Biochemist: How does our starting nanobody sit on its target, an ApaG domain-containing protein? Both chains are numbered sequentially.

Target: MVTKVTKGIKISVETKFEGSIYREHQLFQAFSYTITIENLSKDTIQLLNRFWEIRDALKLPEYVEGEGVIGKKPVIPPQQKHSYSSGCLLSSPIGSMNGYYEMLNFSTGKTFKVSIPNFKLSAPFILN

Starting nanobody: QVQLQESGGGSVQPGGSLTLSCAASGYTDGLIHMGWFRQAPGKENEGVAAILLFSGAPTYADSVKGRFTISRDNAKDTVYLRMNSLKPEDTAIYYCASTRRPIFSKKGIDYWGQGTQVTVSS

Predicted structure:
């Protein structure tokens, strides 16, 4: 588990190797991750957008962005948290992800970025 | 290409139940999420539920949490939406959606079904 705090917003990431997916022409390594966004500040915030950099050891970096969670933009009051899970398929048994959230602060009316700490994705069979 | 085929729509009275299914066919390798959006008359398309295919982890819109359950068939690339305690505001066209991306959002959907009507009225 990796954790980072940006402007009172704590991001925690847990990862899990979900297995290999064999198809006729390609092998994928499936990973899930759970992110917890905890608002340690005094202000209500809203997650607007997510930005990801995905590094697969066998590929050029991939960049992904999208708004909200399932098309919704969660509002997180002070001392509350929001968790969600997602997944990633890599062609390599090793890679990493990093990125940031774009947030709205309801007290200032301004947007700000919250870093997502870099986390590794590695299949357990590579360690043997 | 992936084709998504919904089934199970229909009419029920308030408080009733329906189960929708969505079967994916074609090049289904690498699909990460499958789920449902809905569009009610005069309203914007909204996300309802999604499932992370390789783990089964669900996500729900607040408006349906506790009433709807999304699940998957491990071997067949099929997802189900069990809808309980249906309300008139659940009346909509329900669209199956799938993506190869780690974000399940309307902008990031790669494949859409044609939709199935759900009507909740007395």
């Amino acid at each position: 588990m990796v954790t980072k705090v940006t402007k009172g917003i704590k991001i925690s990431v847990e990862t899990k190797f979900e297995g290999s997916i064999y198809r006729e022409h390609q092998l994928f390594q499936a990973f899930s991750y759970t992110i917890t966004i905890e608002n340690l500040s005094k202000d209500t915030i809203q997650l607007l957008n997510r930005f990801w950099e995905i590094r697969d050891a066998l590929k050029l970096p991939e960049y992904v962005e999208g708004e909200g969670v399932i098309g919704k933009k969660p509002v997180i009051p002070p001392q509350q948290k929001h968790s969600y899970s997602s997944g990633c398929l890599l062609s390599s048994p090793i890679g990493s992800m990093n990125g940031y959230y774009e947030m709205l602060n309801f007290s200032t009316g301004k947007t700000f970025k919250v870093s997502i700490p870099n986390f590794k994705l590695s299949a357990p069979f590579i360690l043997n | 290409q992936v084709q998504l085929q919904e089934s199970g729509g229909g009419s029920v009275q308030p408080g009733g139940s329906l189960t929708l299914s969505c079967a994916a066919s074609g090049y289904t390798d690498g699909l990460i999420h499958m789920g449902w959006f809905r569009q009610a008359p005069g309203k914007e398309n909204e996300g309802v539920a999604a499932i992370l295919l390789f783990s089964g982890a669900p996500t729900y819109a607040d408006s349906v949490k506790g009433r709807f359950t999304i699940s998957r068939d491990n071997a067949k690339d099929t997802v189900y939406l069990r809808m309980n305690s249906l309300k008139p505001e659940d009346t909509a066209i329900y669209y199956c959606a799938s993506t190869r991306r780690p974000i399940f959002s309307k902008k990031g959907i790669d494949y859409w079904g044609q939709g199935t009507q759900v009507t909740v009225s007395s």

Structural biologist: Structures and effects alike come from computational prediction, not measurement. In CDR3, Pro102, Ile103 and Phe104 lie across target Ile54, Trp52 and Ile70. CDR2's Phe54 covers a patch around target Ala30, and CDR1's Ile32 meets target Cys88 and Leu89.

Biochemist: What is the predicted effect of Gly30Met + Phe54Trp on binding?

Structural biologist: None. In CDR1, Met30 reaches target Arg23, Phe28 and Leu89, where glycine only grazes Leu89. Trp54 gains target Ile21 and Cys88 but loses Ser32. The extra contact brings no evident benefit, so the starting design remains the current lead.

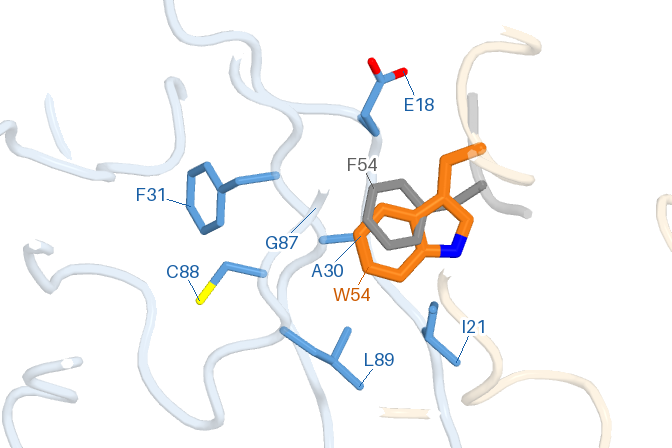
Phe54Trp, old side chain gray and new orange, with target Ile21, Ala30 and Cys88 in blue. Dashes in these pictures mark polar contacts in a single prediction; a bond that most other predictions lack is treated as absent in the text.

Biochemist: Suppose Ile103Trp is introduced. What happens to binding?

Structural biologist: Probably little change. Trp103 keeps target Val64 through Gly66, trading Arg50 and Trp52 for Gly68. The salt bridge to target Lys72 passes from binder Glu46 to Asp62. These exchanges may cancel out.

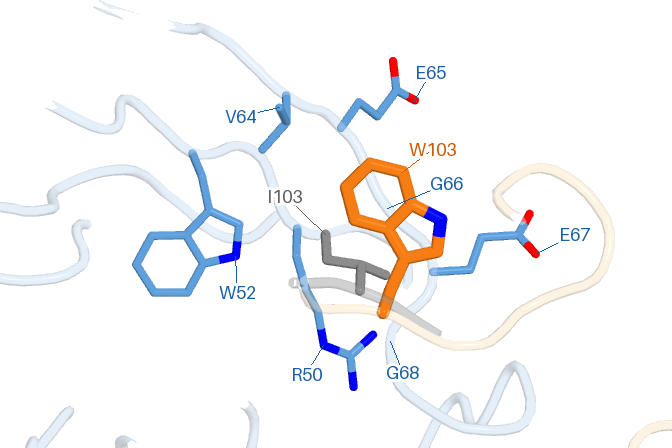
Ile103Trp beside target Arg50, Trp52, Val64 and Gly68.

Biochemist: Does Ala50Met + Pro102Tyr enhance affinity over the current lead?

Structural biologist: No, predicted affinity is diminished. Pro102 rests against target Ile54 and Val64, with a backbone hydrogen bond to Ser86, while CDR2's Ala50 just brushes target Ile70. Either larger replacement might crowd the interface, but the variant has no reliable pose to show it.

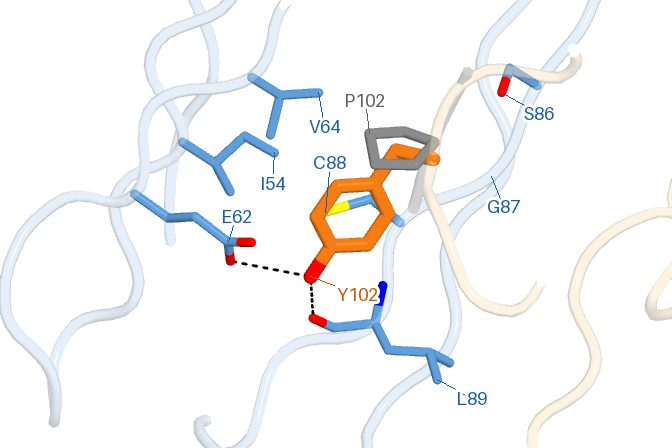
Pro102Tyr with target Ile54, Val64 and Ser86.

Biochemist: True or false: Leu52Phe + Ile103Arg binds about as well as the current lead.

Structural biologist: False; it is predicted to bind far worse. CDR2's Leu52 lies against target Ser86 and Gly87, where a ring may not fit. Arg103 would bring positive charge to isoleucine's place near target Arg50. With the variant's placement uncertain, either could be responsible.

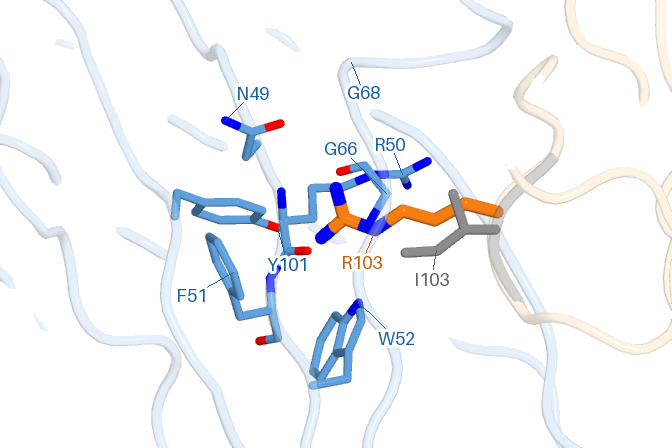
Ile103Arg overlaid on the earlier pose, near target Arg50 and Trp52.

Biochemist: Does Phe54Arg + Phe104Thr improve recognition of the target?

Structural biologist: No, modelled recognition worsens sharply. The binder gives up the rings that cover the target's Ala30 patch and Ile70. Lost hydrophobic burial is a plausible cause, though no dependable pose emerges.

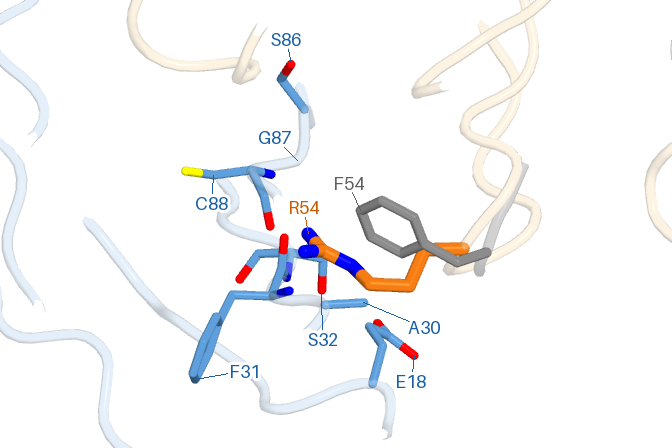
Phe54Arg overlaid on the earlier pose, near target Glu18, Ala30 and Phe31.

Biochemist: Which way does Phe54Leu + Phe104Tyr shift affinity?

Structural biologist: Downward, in the prediction. Phe54 spans target Glu18, Ala30, Phe31, Ser32, Gly87 and Leu89, whereas the shorter, branched leucine keeps only Ala30. Tyr104 still touches target Ile70 but lacks the backbone hydrogen bond to it. Both losses may matter.

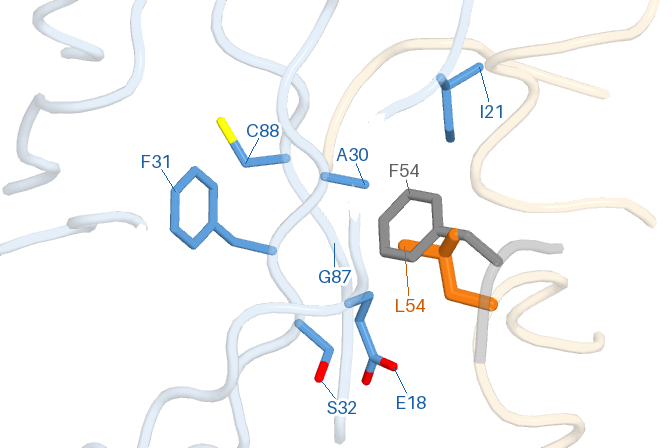
Phe54Leu among target Glu18, Ala30, Ser32 and Gly87.

Biochemist: Give me the expected binding consequence of Ile32Arg, briefly.

Structural biologist: Steep decline. Isoleucine sits against target Cys88 and Leu89, a nonpolar spot that probably accommodates a long, charged side chain poorly. Arginine's own contacts cannot be assigned with confidence.

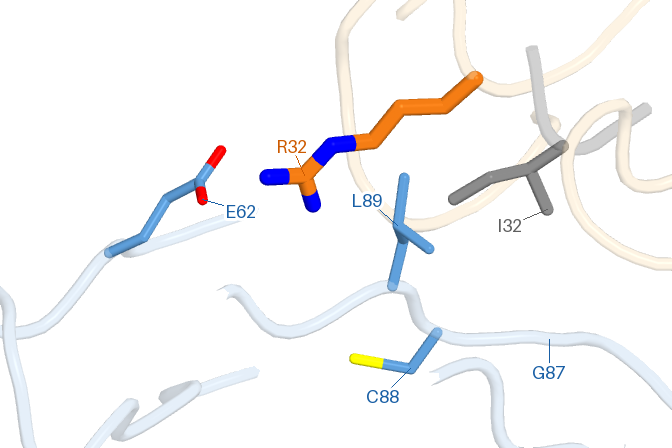
Ile32Arg near target Glu62, Cys88 and Leu89.

Biochemist: What if the binder carries Asp29Glu + Pro102Lys?

Structural biologist: Binding is expected to weaken greatly. Glu29 lengthens the CDR1 acid beside target Arg23, while Lys102 replaces a rigid ring with a flexible, charged chain near target Ile54. The latter looks more disruptive, but this round neither separates them nor yields a trustworthy pose.

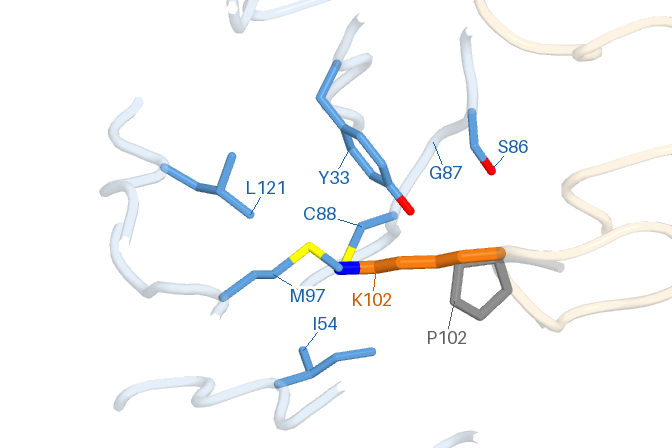
Pro102Lys overlaid on the earlier pose, near target Ile54, Ser86 and Met97.

Biochemist: Is affinity enhanced with Phe54Thr + Pro102Trp?

Structural biologist: No, computed affinity is much diminished. Threonine may be too short to cover the target's Ala30 patch, and tryptophan too bulky for proline's seat by target Ile54. I infer that from the old contacts, since the new ones are unresolved.

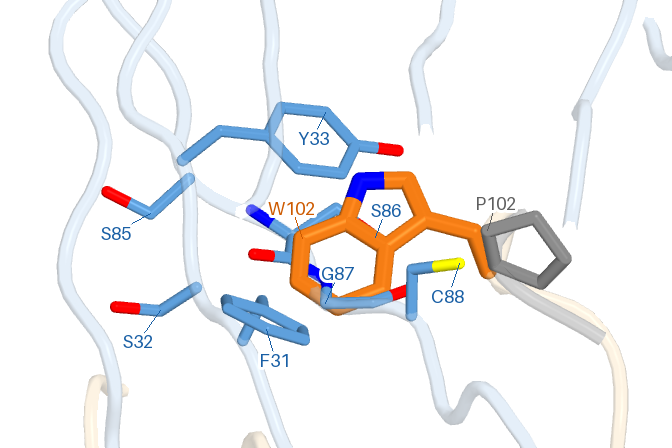
Pro102Trp overlaid on the earlier pose, near target Tyr33, Ser86 and Cys88.

Biochemist: My claim is that Phe54Leu + Phe104Trp and the current lead bind about equally. True?

Structural biologist: False; the variant is predicted to bind worse, and its orientation is unclear. Leucine may again cover the target's Ala30 patch poorly, though the larger ring replacing Phe104 at target Ile70 could contribute.

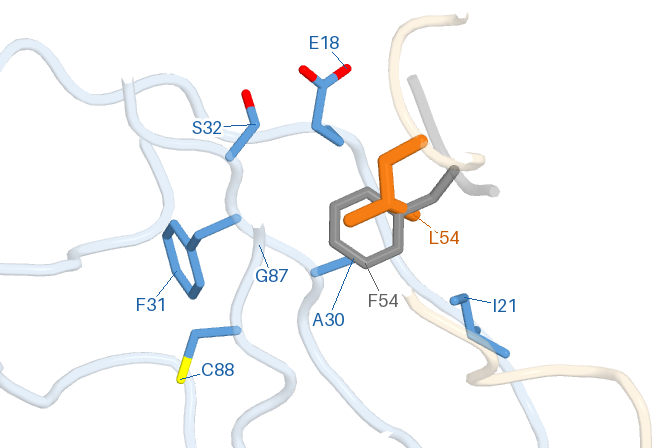
Phe54Leu beside target Ile21, Ala30 and Phe31.

Biochemist: Does Phe54Met + Gly108Asn confer better recognition?

Structural biologist: Yes, predicted recognition improves greatly, making this the current lead. Flexible, unbranched Met54 keeps phenylalanine's target contacts except Leu89. In CDR3, Asn108 hydrogen-bonds to the backbone of target Glu65, where glycine has no steady partner. Binder Tyr60 and Asp62 also engage target Lys72 in place of binder Glu46, but that happens with Ile103Trp too, without benefit. Neither edit can take sole credit.

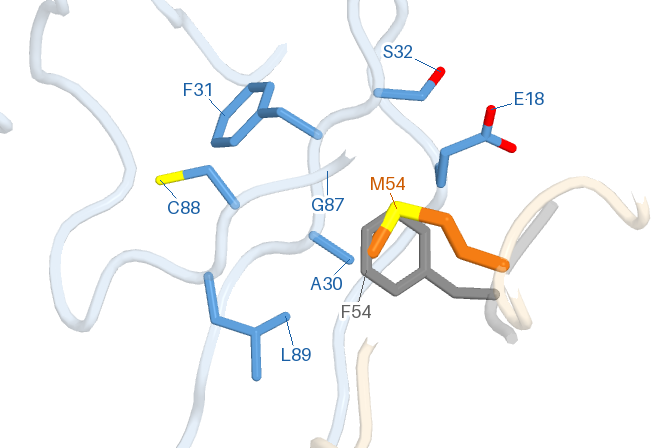
Phe54Met among target Glu18, Ala30, Phe31 and Ser32.

Biochemist: Predict the direction in which Asp29Ala moves affinity from there.

Structural biologist: Upward; modelled affinity rises, and the edit joins the current lead. Ala29 keeps target Arg23, adds Phe28 and makes a backbone hydrogen bond to Glu24, which binder Thr28 now bonds to as well. Removing an acid near that glutamate may let CDR1 settle closer, although binder Tyr60 loses its bond to target Lys72.

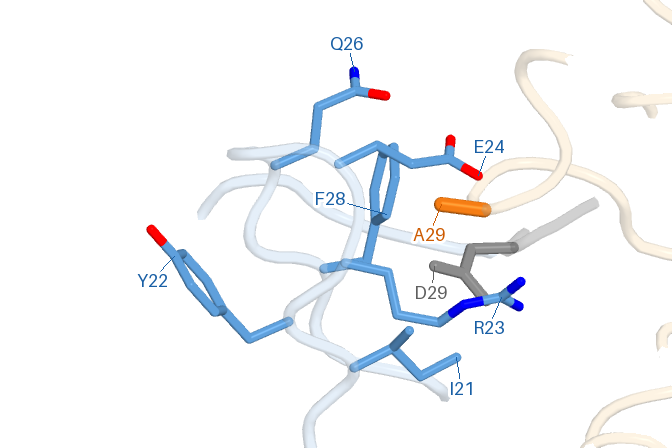
Asp29Ala with target Arg23, Glu24 and Phe28.

Biochemist: A verdict on the predicted effect of Ile32Thr + Arg101Trp?

Structural biologist: Improvement. Both edits carry forward. In CDR3, Trp101 extends arginine's contact with target Val64 to Ile54 and Glu62. Thr32 keeps target Leu89 but releases Gly87 and Cys88, and binder His33 loses target Ser86. The broad ring may outweigh those losses, though neither edit is tested alone.

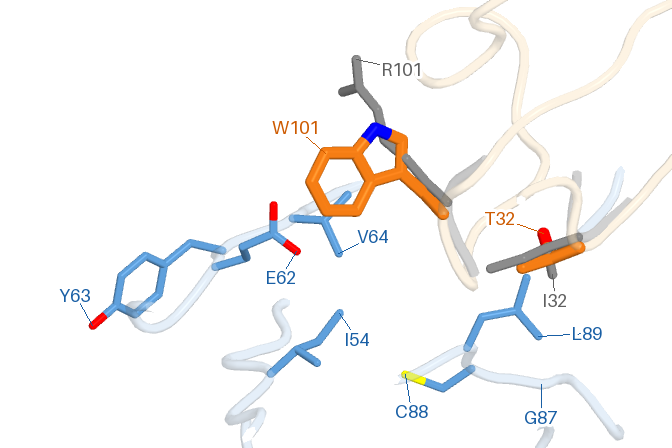
Ile32Thr + Arg101Trp with target Ile54, Glu62, Val64 and Leu89.

Biochemist: Suppose Thr59Met is added. How does binding respond?

Structural biologist: Little change is expected, so the current lead stands. At this CDR2 position, methionine touches target Val69, Ile70 and Lys72 just as threonine does, finding no new partner.

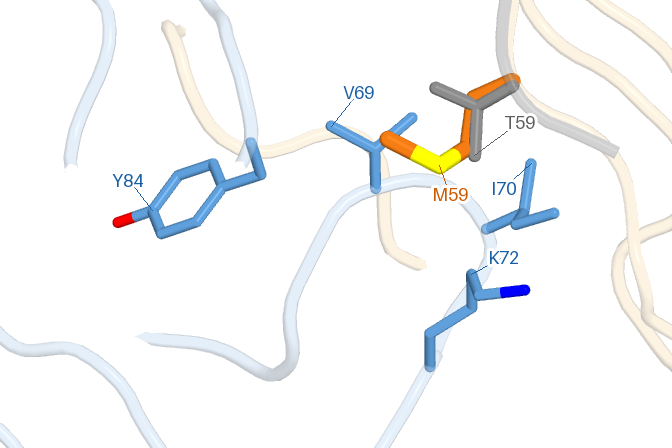
Thr59Met beside target Val69, Ile70 and Lys72.

Biochemist: Does Leu31His + Leu52Asp show higher affinity than the current lead?

Structural biologist: No, far lower by prediction, with no convincing pose. CDR1's Leu31 hardly reaches target Leu89, whereas Leu52 nestles against target Ser86 and Gly87. Burying a charge there could be costly, but I cannot exclude the histidine.

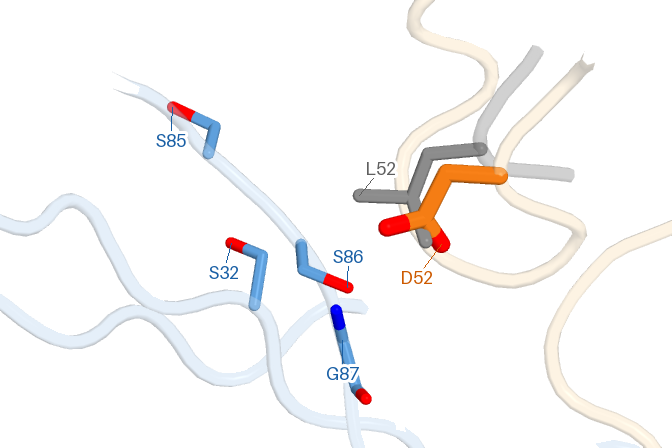
Leu52Asp near target Ser32, Ser86 and Gly87.

Biochemist: True or false: Leu52Ile + Arg100Tyr roughly matches the current lead.

Structural biologist: False; computed binding is far worse. Tyrosine cannot keep the salt bridge from CDR3's Arg100 to target Glu62, and isoleucine branches nearer the backbone, perhaps fitting target Ser86 and Gly87 poorly. The modelled complex is too uncertain to say which matters.

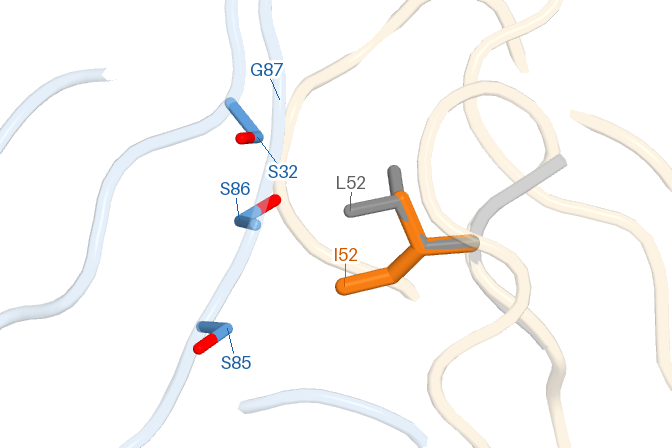
Leu52Ile overlaid on the earlier pose, near target Ser86 and Gly87.

Biochemist: Is recognition improved by Thr59Ile?

Structural biologist: No, predicted recognition is about the same, and threonine stays. Swapping its hydroxyl for an ethyl group preserves contact with target Val69, Ile70 and Lys72, while CDR3 gains some contacts and loses others. The hydroxyl seems dispensable.

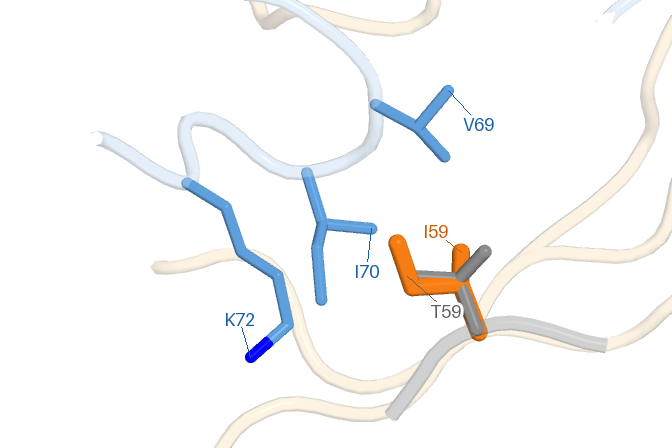
Thr59Ile with target Val69, Ile70 and Lys72.

Biochemist: Which design comes out best overall?

Structural biologist: The one carrying Asp29Ala + Ile32Thr + Phe54Met + Arg101Trp + Gly108Asn, predicted to bind far better than the start.

Its sequence: QVQLQESGGGSVQPGGSLTLSCAASGYTAGLTHMGWFRQAPGKENEGVAAILLMSGAPTYADSVKGRFTISRDNAKDTVYLRMNSLKPEDTAIYYCASTRWPIFSKKNIDYWGQGTQVTVSS

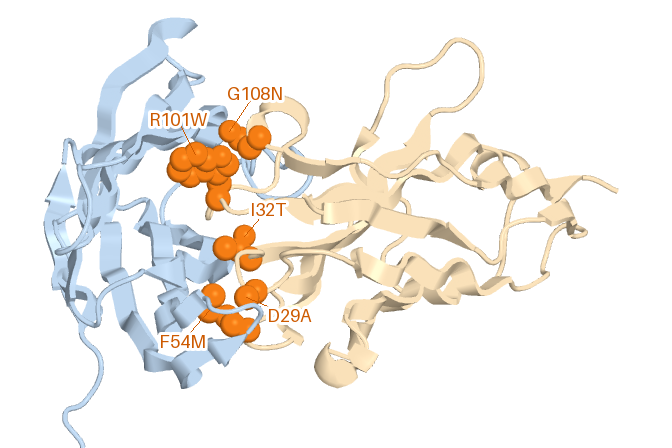
The whole final complex, target pale blue and binder pale orange, with side chains changed from the start as orange spheres.

Biochemist: So what does this target want from a binder?

Structural biologist: The predictions favor a hydrophobic CDR3 stretch, Trp101 through Phe104, across target Trp52, Ile54, Val64 and Ile70, with backbone hydrogen bonds to target Ser86 and Ile70. Polar residues flank it: Arg100 pairs with target Glu62, and Lys107 and Asn108 with target Glu65. They also favor a small Ala29 by target Phe28, Leu52 against target Ser86 and Gly87, and a nonpolar side chain at binder position 54 that spans the target's Ala30 patch, as methionine does.

Extra bulk at binder position 59 gains nothing apparent. Avoid arginine at binder position 32 and, on the weaker evidence of paired edits, replacing Leu52, Pro102 or Phe104, or putting arginine at binder position 54 or 103.